The target is a zinc finger DksA/TraR C4-type domain-containing protein from Rheinheimera.

Target sequence: MSITPQIVAKQRLVAELSELEQQIKAELRSEQHQLGTELLMVLEQHLVSFWPDLTKGRLYWPLQKSMSRLEAVLAALSQLDLNMYGICADCEKNIEPERLLHDPATQRCSRCQSLFK

Starting nanobody, numbered sequentially along its chain: QVQLVESGGGLVQPGGSLRLSCAASGFTLSHYLVAWFRQAPGKEREGVSWLFSKSGRTTYVDSVKDRFTISRHNANNTVYLQMNMLKPEDTAIYYCAAAENRSRASLPPSYLYWGQGTQVTVSS

Co-folded model of the target and the binder:
Amino acid sequence: MSITPQIVAKQRLVAELSELEQQIKAELRSEQHQLGTELLMVLEQHLVSFWPDLTKGRLYWPLQKSMSRLEAVLAALSQLDLNMYGICADCEKNIEPERLLHDPATQRCSRCQSLFK
Amino acid sequence: QVQLVESGGGLVQPGGSLRLSCAASGFTLSHYLVAWFRQAPGKEREGVSWLFSKSGRTTYVDSVKDRFTISRHNANNTVYLQMNMLKPEDTAIYYCAAAENRSRASLPPSYLYWGQGTQVTVSS
């Protein structure tokens, strides 16, 4: 009897979500700009699941990577909840298991990823 | 004009059935991920059922699995939700929604188009 790969993936994603939340807050606190302070105040009023939408059109260059990663992690968690995990976002075929083992937030199979960038 | 319009709600006794319709105008519904959400009084809007655009795959939350069936009829640009064995806890306003991708498909902000909703009430 083994732990299902999806349970392990969910545990990894939940841990990373917590780290990203703290990392984004720390990045915004370390910026001494009016926009960074204002954005932090908005984000702290909302669940982390809404943060990518709240920052659309407001992204700082320093947050771009963190928010892109957050969006991928949230997408994977949503897909686990909806029995959609491991299905390519573009072609709807199965994502290679080894890609998901390497990165549980993987959204595209290798073929579609090469077209995406 | 892009629009989604739900219909088919009503009052039904426990154990009964209803069929909801979601008709789209101004865009081709079969190109989108289509979902049904519901919102009970005092609760958050929650996803219920999803229909994938390319594969035609369907998925459901556990509480409605084997009772609800989502389907698409491309000729009339309409998606349906057949609801059988209805329970009082299924009472809610039901919304049809469409999204370009499945990113965060459980979350309302990921959806581009929404209907105005149709009331389903299950009581004796």
């Amino acid at each position: 009897m083994s732990i299902t790969p999806q349970i392990v993936a969910k545990q990894r994603l939940v841990a990373e979500l917590s780290e990203l939340e703290q990392q984004i807050k720390a990045e915004l606190r370390s910026e001494q700009h009016q926009l960074g302070t204002e954005l932090l105040m908005v984000l702290e009023q909302h669940l982390v699941s809404f943060w990518p939408d709240l920052t659309k059109g407001r992204l700082y260059w320093p947050l771009q990577k963190s928010m892109s990663r957050l969006e991928a992690v949230l997408a994977a968690l949503s897909q686990l909840d909806l029995n959609m995990y491991g299905i390519c976002a573009d072609c709807e075929k199965n994502i290679e298991p080894e890609r998901l083992l390497h990165d549980p937030a993987t959204q595209r199979c290798s073929r579609c990823q090469s077209l995406f960038k | 004009q892009v629009q989604l319009v739900e219909s088919g709600g009503g009052l039904v006794q426990p154990g009964g059935s209803l069929r909801l319709s979601c008709a789209a105008s101004g865009f081709t519904l079969s190109h989108y991920l289509v979902a049904w959400f519901r919102q009970a009084p005092g609760k958050e809007r929650e996803g219920v059922s999803w229909l994938f655009s390319k594969s035609g795959r369907t998925t459901y939350v556990d509480s409605v699995k084997d009772r609800f069936t989502i389907s698409r009829h491309n000729a009339n640009n309409t998606v349906y939700l057949q609801m059988n064995m209805l329970k009082p806890e299924d009472t809610a306003i039901y919304y049809c929604a469409a999204a370009e991708n499945r990113s965060r498909a459980s979350l309302p902000p990921s959806y581009l188009y929404w209907g105005q909703g149709t009331q389903v009430t299950v009581s004796s």

All structures and binding effects here are computed predictions, and none has been tested by experiment.

Does the binder variant with W to M at position 50 and T to L at position 59 improve on the starting design?

Prediction: No, a regression is expected. In the binder's CDR2 loop, W50 rests against target L82 and M84, while T59 touches M84 and hydrogen-bonds to the L82 backbone. The variant has no reliable modelled placement, so its contacts cannot explain the result. The starting design remains the reference, meaning the best design so far, on which each variant is built.

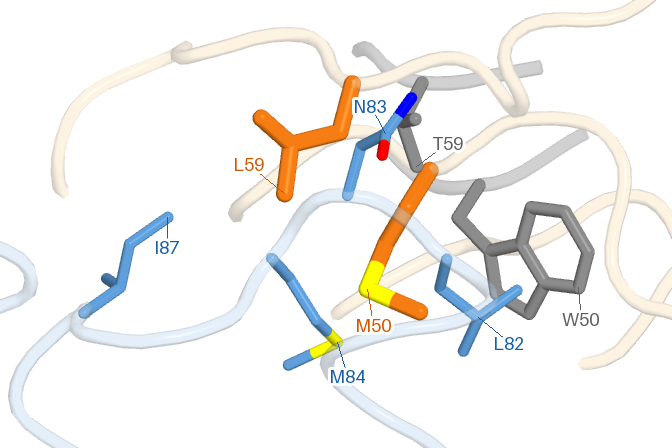
W to M at position 50 and T to L at position 59, with old side chains gray, new ones orange, and target L82, N83, M84 and I87 blue. Dashes in these pictures mark polar contacts in a single prediction; some don't hold up in repeat predictions, and the text doesn't count them.

Should we worry about binding with S to F at position 103 and R to H at position 104?

Prediction: No, modelled binding stays about the same. In CDR3, the new F103 lies against target A75 and Q107. Binder H104 gives up arginine's salt bridge to target D53 but touches E71 and A75. Added packing may offset the lost charge pair, and the reference stands.

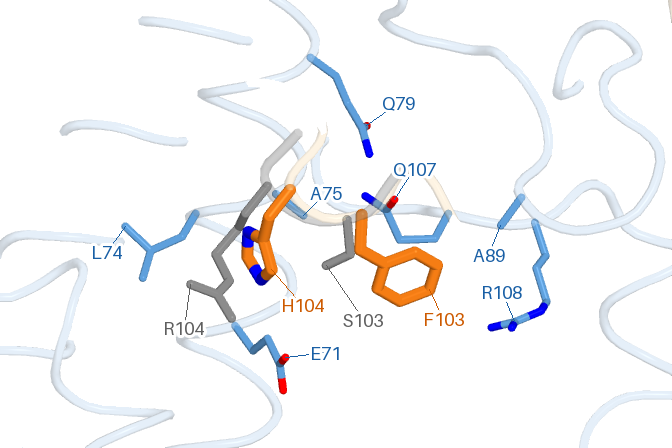
S to F at position 103 and R to H at position 104, near target E71, A75 and Q107.

Is F to L at position 52, with K to I at position 54, enhancing, neutral or detrimental for affinity?

Prediction: Neutral, as computed. Binder L52 reaches the same target residues as phenylalanine: M84, I87 and E92. Binder I54 loses a hydrogen bond to the target's D90 backbone but keeps its own backbone bond to E92. Main-chain bonds can survive a change of side chain, which may explain the tolerance. Neither replacement is kept.

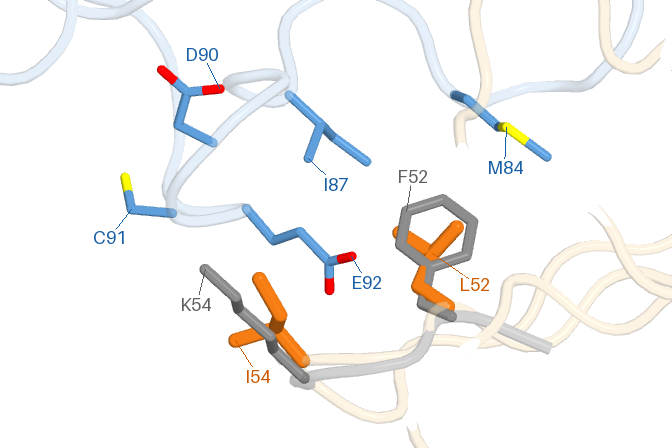
F to L at position 52 and K to I at position 54, near target M84, I87, D90 and E92.

Does S to T at position 103, with L to G at position 107, improve binding?

Prediction: No, it is expected to be neither better nor worse. Binder T103 settles against target A75, which serine only grazes, and G107 gives up just a glancing contact with target S49. Neither original residue contributes much contact, so there may be little to lose. The reference is unchanged.

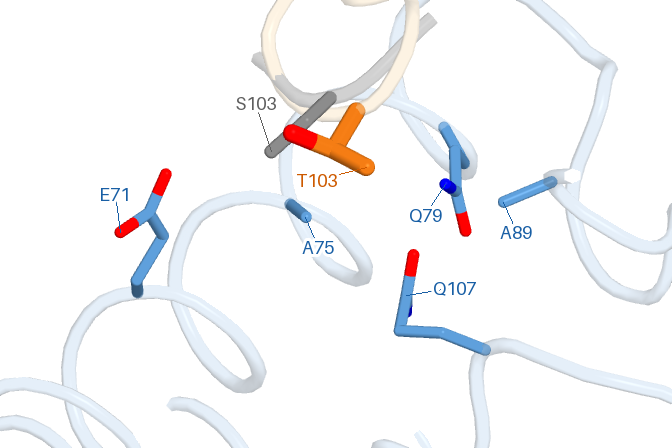
S to T at position 103, near target A75 and Q79.

Is there cause for concern in R to H at position 57 and T to W at position 59?

Prediction: No, the pair seems to leave modelled binding alone. Binder position 57 shifts from target I87 to M84. Binder W59 loses threonine's bond to the target's L82 backbone and lies against L82 and N83. This looks like an even trade and is not carried forward.

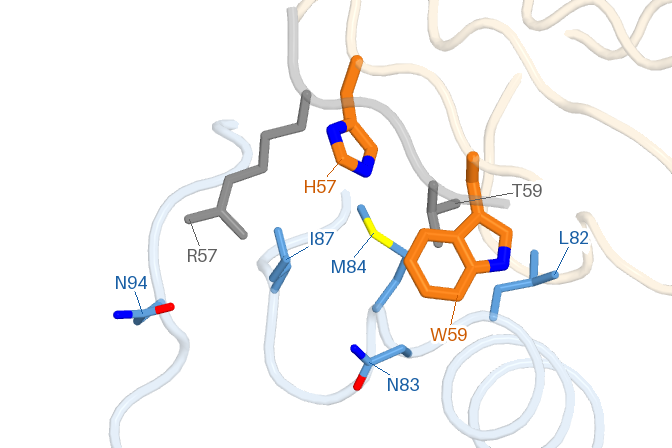
R to H at position 57 and T to W at position 59, near target L82, N83, M84 and I87.

How would you classify K to A at position 54 with R to L at position 104: enhancing, neutral or detrimental?

Prediction: Detrimental to computed affinity. In the reference, which stays, binder K54 contacts target D90 and E92, and binder R104 pairs with target D53. The variant cannot be placed with confidence. Losing that salt bridge is unlikely to be the whole cause, since the H104 variant also lacks it.

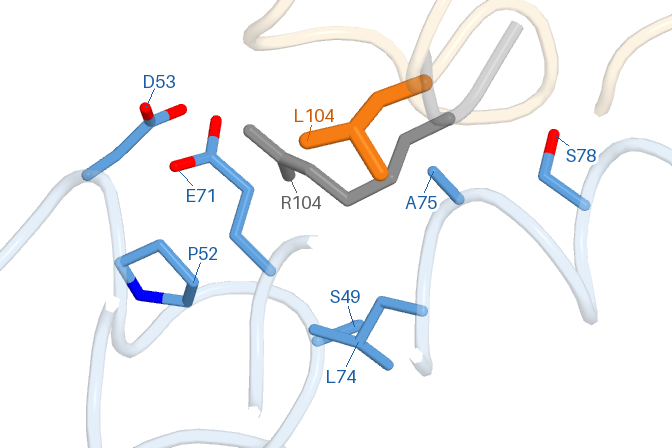
R to L at position 104, near target D53, E71 and A75.

Is the variant with S to H at position 55 and R to F at position 104 an improvement?

Prediction: No, binding is predicted to fall. Binder S55 normally hydrogen-bonds to target E92 through both backbone and side chain. Histidine may be too bulky there, and phenylalanine cannot supply arginine's charge near target D53. With no dependable bound structure, both ideas remain guesses. The pair is dropped.

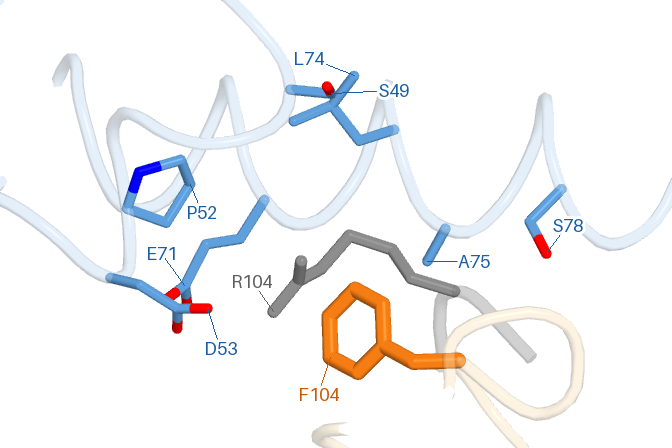
R to F at position 104, near target D53, L74 and A75.

Should A to S at position 105 and S to G at position 106 worry us?

Prediction: Yes, binding is predicted to worsen. In the reference, binder A105 touches target M84, while binder S106 bonds to target S78 and leans on L82. The variant's placement is uncertain, but a more polar residue beside a flexible glycine plausibly suits this greasy patch poorly. The reference holds.

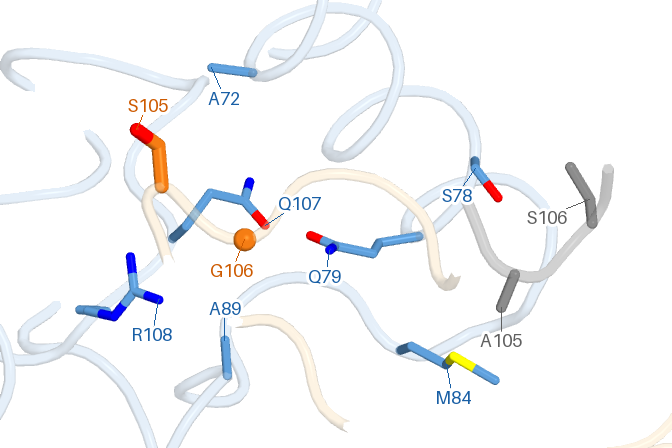
A to S at position 105 and S to G at position 106, laid onto the reference's pose near target S78, Q79 and M84.

Is F to Y at position 52, with S to Y at position 103, enhancing, neutral or detrimental?

Prediction: Neutral, as modelled. Binder Y52 keeps target M84 and E92 but loses I87. Binder Y103 reaches target A75, A89 and Q107 and hydrogen-bonds to R108. Meanwhile binder W50 and A105 lose their packing against target M84, perhaps cancelling the gains. Neither replacement is adopted.

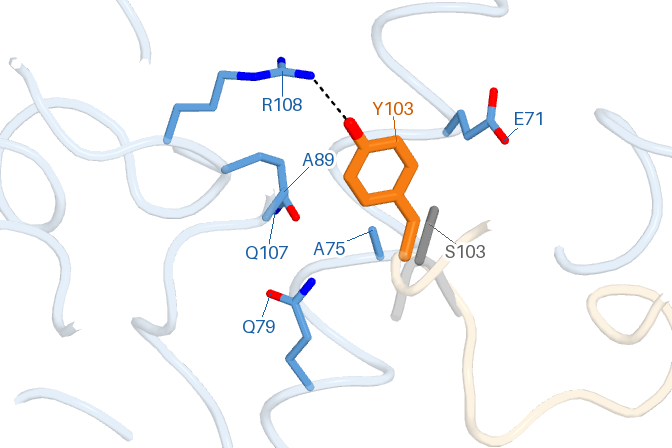
S to Y at position 103, near target A75, A89, Q107 and R108.

Does S to K at position 53, with S to A at position 106, improve binding?

Prediction: Yes, an improvement is expected. Binder K53 only brushes target E92, where serine makes a hydrogen bond. Binder A106 loses the bond to target S78 but stays against L82. These contacts do not explain the gain, though lysine may suit the acidic surroundings and alanine the nonpolar neighbour. Both replacements enter the reference.

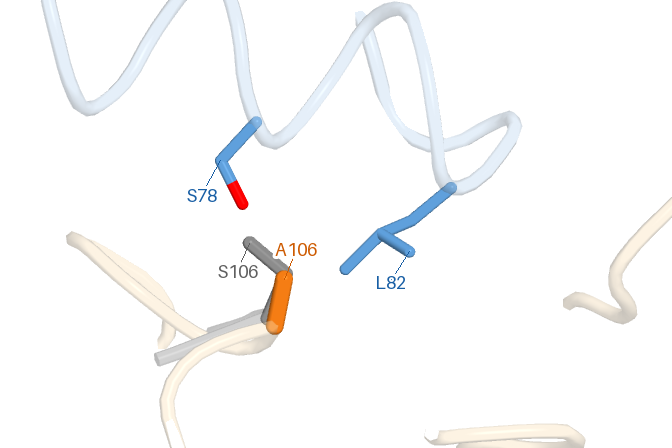
S to A at position 106, near target S78 and L82.

Might K to L at position 54 and R to I at position 57 harm binding?

Prediction: Yes, weaker binding is predicted. Binder L54 keeps its backbone bond to target E92 and adds contact with C91. Binder I57, however, scarcely reaches target I87 and loses the hydrogen bonds that arginine now makes to N94 and the E92 backbone. Removing two positive charges beside an acidic loop may also hurt. The reference stays.

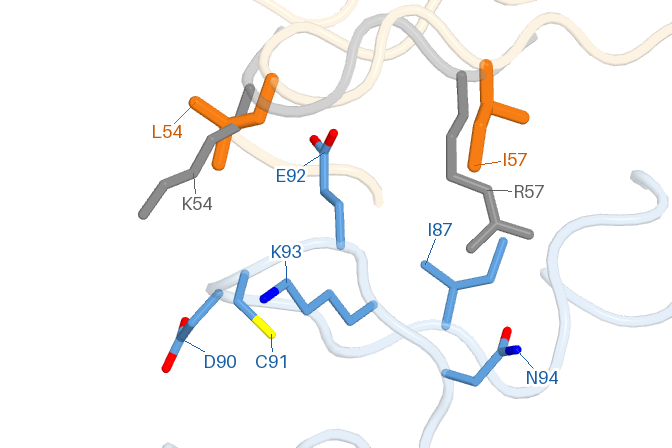
K to L at position 54 and R to I at position 57, near target I87, C91, E92 and N94.

Would you call S to R at position 55, with G to W at position 56, enhancing, neutral or detrimental?

Prediction: Detrimental to modelled affinity. Binder R55 loses both of serine's hydrogen bonds to target E92 and brings its positive charge close to target K93, a likely source of repulsion. Binder W56 adds bulk without finding a stable contact, where glycine just skims E92. Both are discarded.

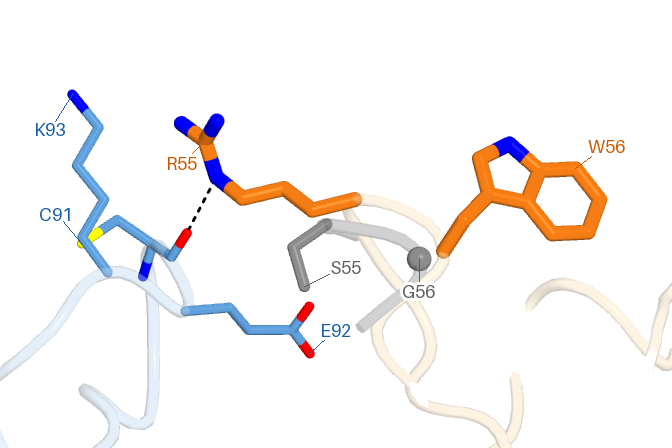
S to R at position 55 and G to W at position 56, near target C91, E92 and K93.

Is the variant with R to Y at position 57 and R to K at position 102 a step forward?

Prediction: No, computed binding is about level. Binder Y57 trades arginine's contacts for a bond to the target's N83 backbone. Binder K102 loses the salt bridge to target E92 and the bond to C88, but retains M84 and I87 and bonds to Q79. The exchanges seem to balance, and the reference is unchanged.

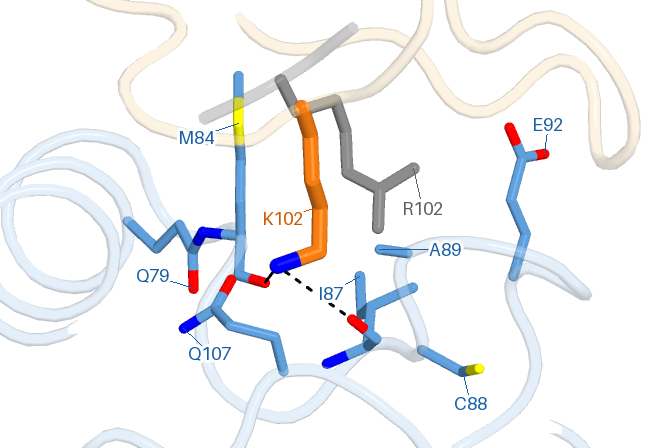
R to K at position 102, near target Q79, M84, I87 and E92.

Should we fear for binding with R to A at position 102 and L to A at position 107?

Prediction: No, it is expected to strengthen. Binder A102 gives up arginine's contacts, including the salt bridge, and forms a backbone-to-backbone bond with target A89. Binder N101 now meets A89 too, and the S103 backbone bonds to target Q79. A smaller side chain may let CDR3 settle closer. Binder position 107 has no lasting contact before or after, so its share is unclear. Both replacements join the reference.

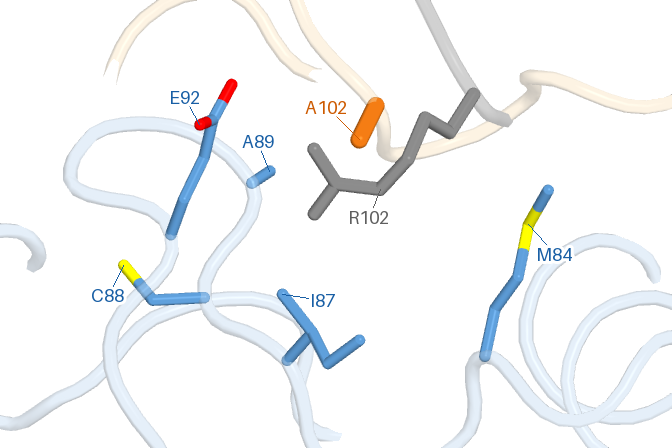
R to A at position 102, near target M84, I87, A89 and E92.

Is S to G at position 103, with A to L at position 105, enhancing, neutral or detrimental?

Prediction: Enhancing, as computed. The binder's G103 backbone bonds to target S78 as well as Q79. Where alanine touches target M84, binder L105 lies against Q79 and L82 and makes its own backbone bond to S78. Glycine's flexibility and leucine's nonpolar bulk may together fit the loop to this helix. This variant becomes the reference.

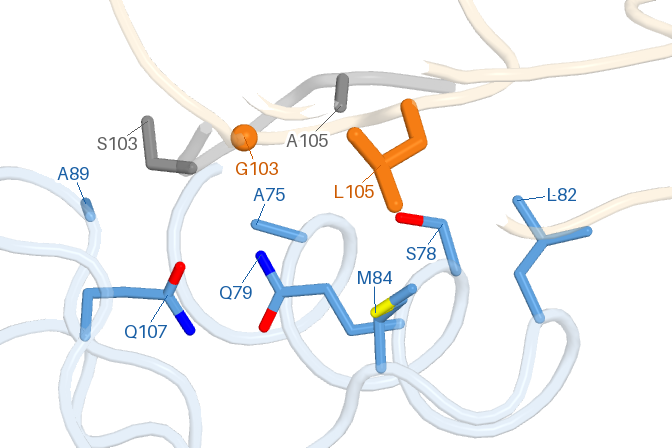
S to G at position 103 and A to L at position 105, near target S78, Q79, L82 and M84.

Does R to K at position 57, with L to N at position 105, improve binding?

Prediction: No, a large regression is predicted. Binder K57 keeps target I87 but loses M84 and the bond to N94. Binder N105 touches only target M84, giving up Q79 and L82, and both backbone bonds to target S78 disappear. Like serine earlier, a polar residue at 105 may fit poorly, although the lysine could share the blame. Neither is kept.

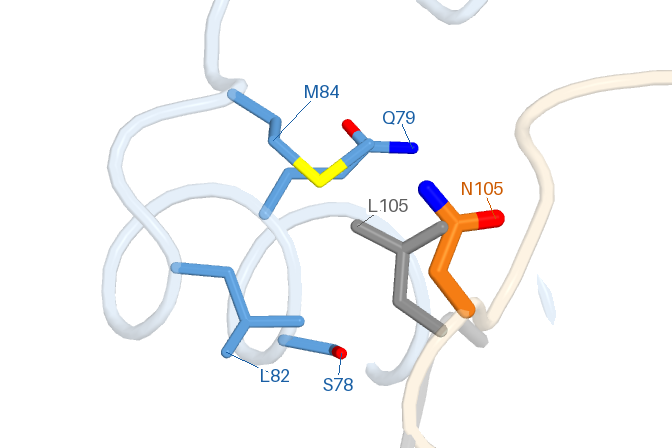
L to N at position 105, near target S78, Q79, L82 and M84.

Are F to Y at position 52 and A to H at position 107 grounds for worry?

Prediction: No, modelled binding improves. Binder Y52 adds target I87 to its contacts with M84 and E92. Binder H107 rests against target F50 and D53 and hydrogen-bonds to D53, where alanine has no stable partner. That new foothold may explain the gain, though neither replacement is tested alone. Both are kept.

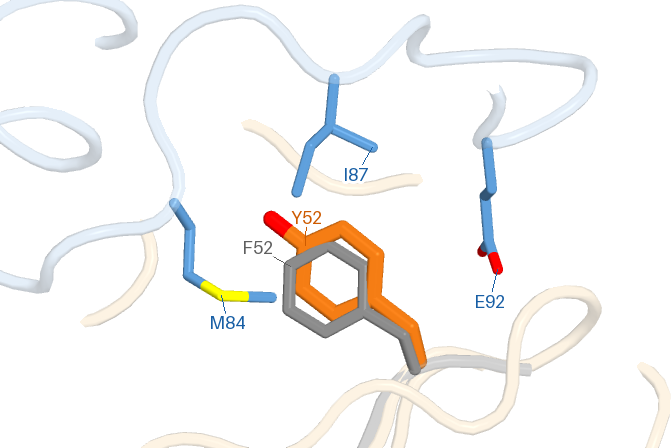
F to Y at position 52, near target M84, I87 and E92.

This last variant is the best overall, with a confidently modelled interface and far better predicted binding than the start. It differs from the starting nanobody by Y52, K53, A102, G103, L105, A106 and H107.

Final sequence: QVQLVESGGGLVQPGGSLRLSCAASGFTLSHYLVAWFRQAPGKEREGVSWLYKKSGRTTYVDSVKDRFTISRHNANNTVYLQMNMLKPEDTAIYYCAAAENAGRLAHPPSYLYWGQGTQVTVSS

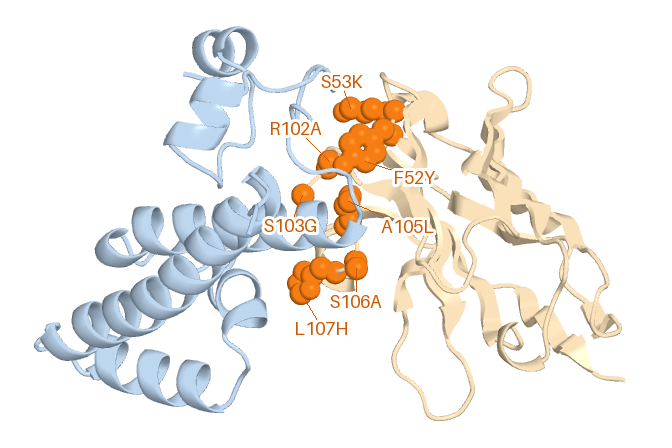
The final complex, with the target pale blue, the binder pale orange and side chains that differ from the start as orange spheres.

In CDR2, the predictions favor a binder that covers target L82, M84 and I87 with W50, T59 and an aromatic or nonpolar residue at 52. A small serine at 55 and the backbone of 53 to 55 hold target E92, while binder K54 and R57 bring positive charge and hydrogen bonds to that acidic loop.

In CDR3, they favor small residues at 102, 103 and 106, which appear to let the loop approach target S78, Q79 and A89, and a nonpolar leucine at 105 against target L82 and M84. Binder R104 supplies positive charge for target D53 and E71, and H107 offers a hydrogen-bonding ring beside target F50 and D53.

They disfavor variants with polar residues at binder position 105, bulky ones at 55 and 56, purely hydrophobic ones at 104, or aliphatic ones at both 54 and 57, as well as M50 paired with L59. Because every variant carries two replacements, each preference for a single position remains an inference.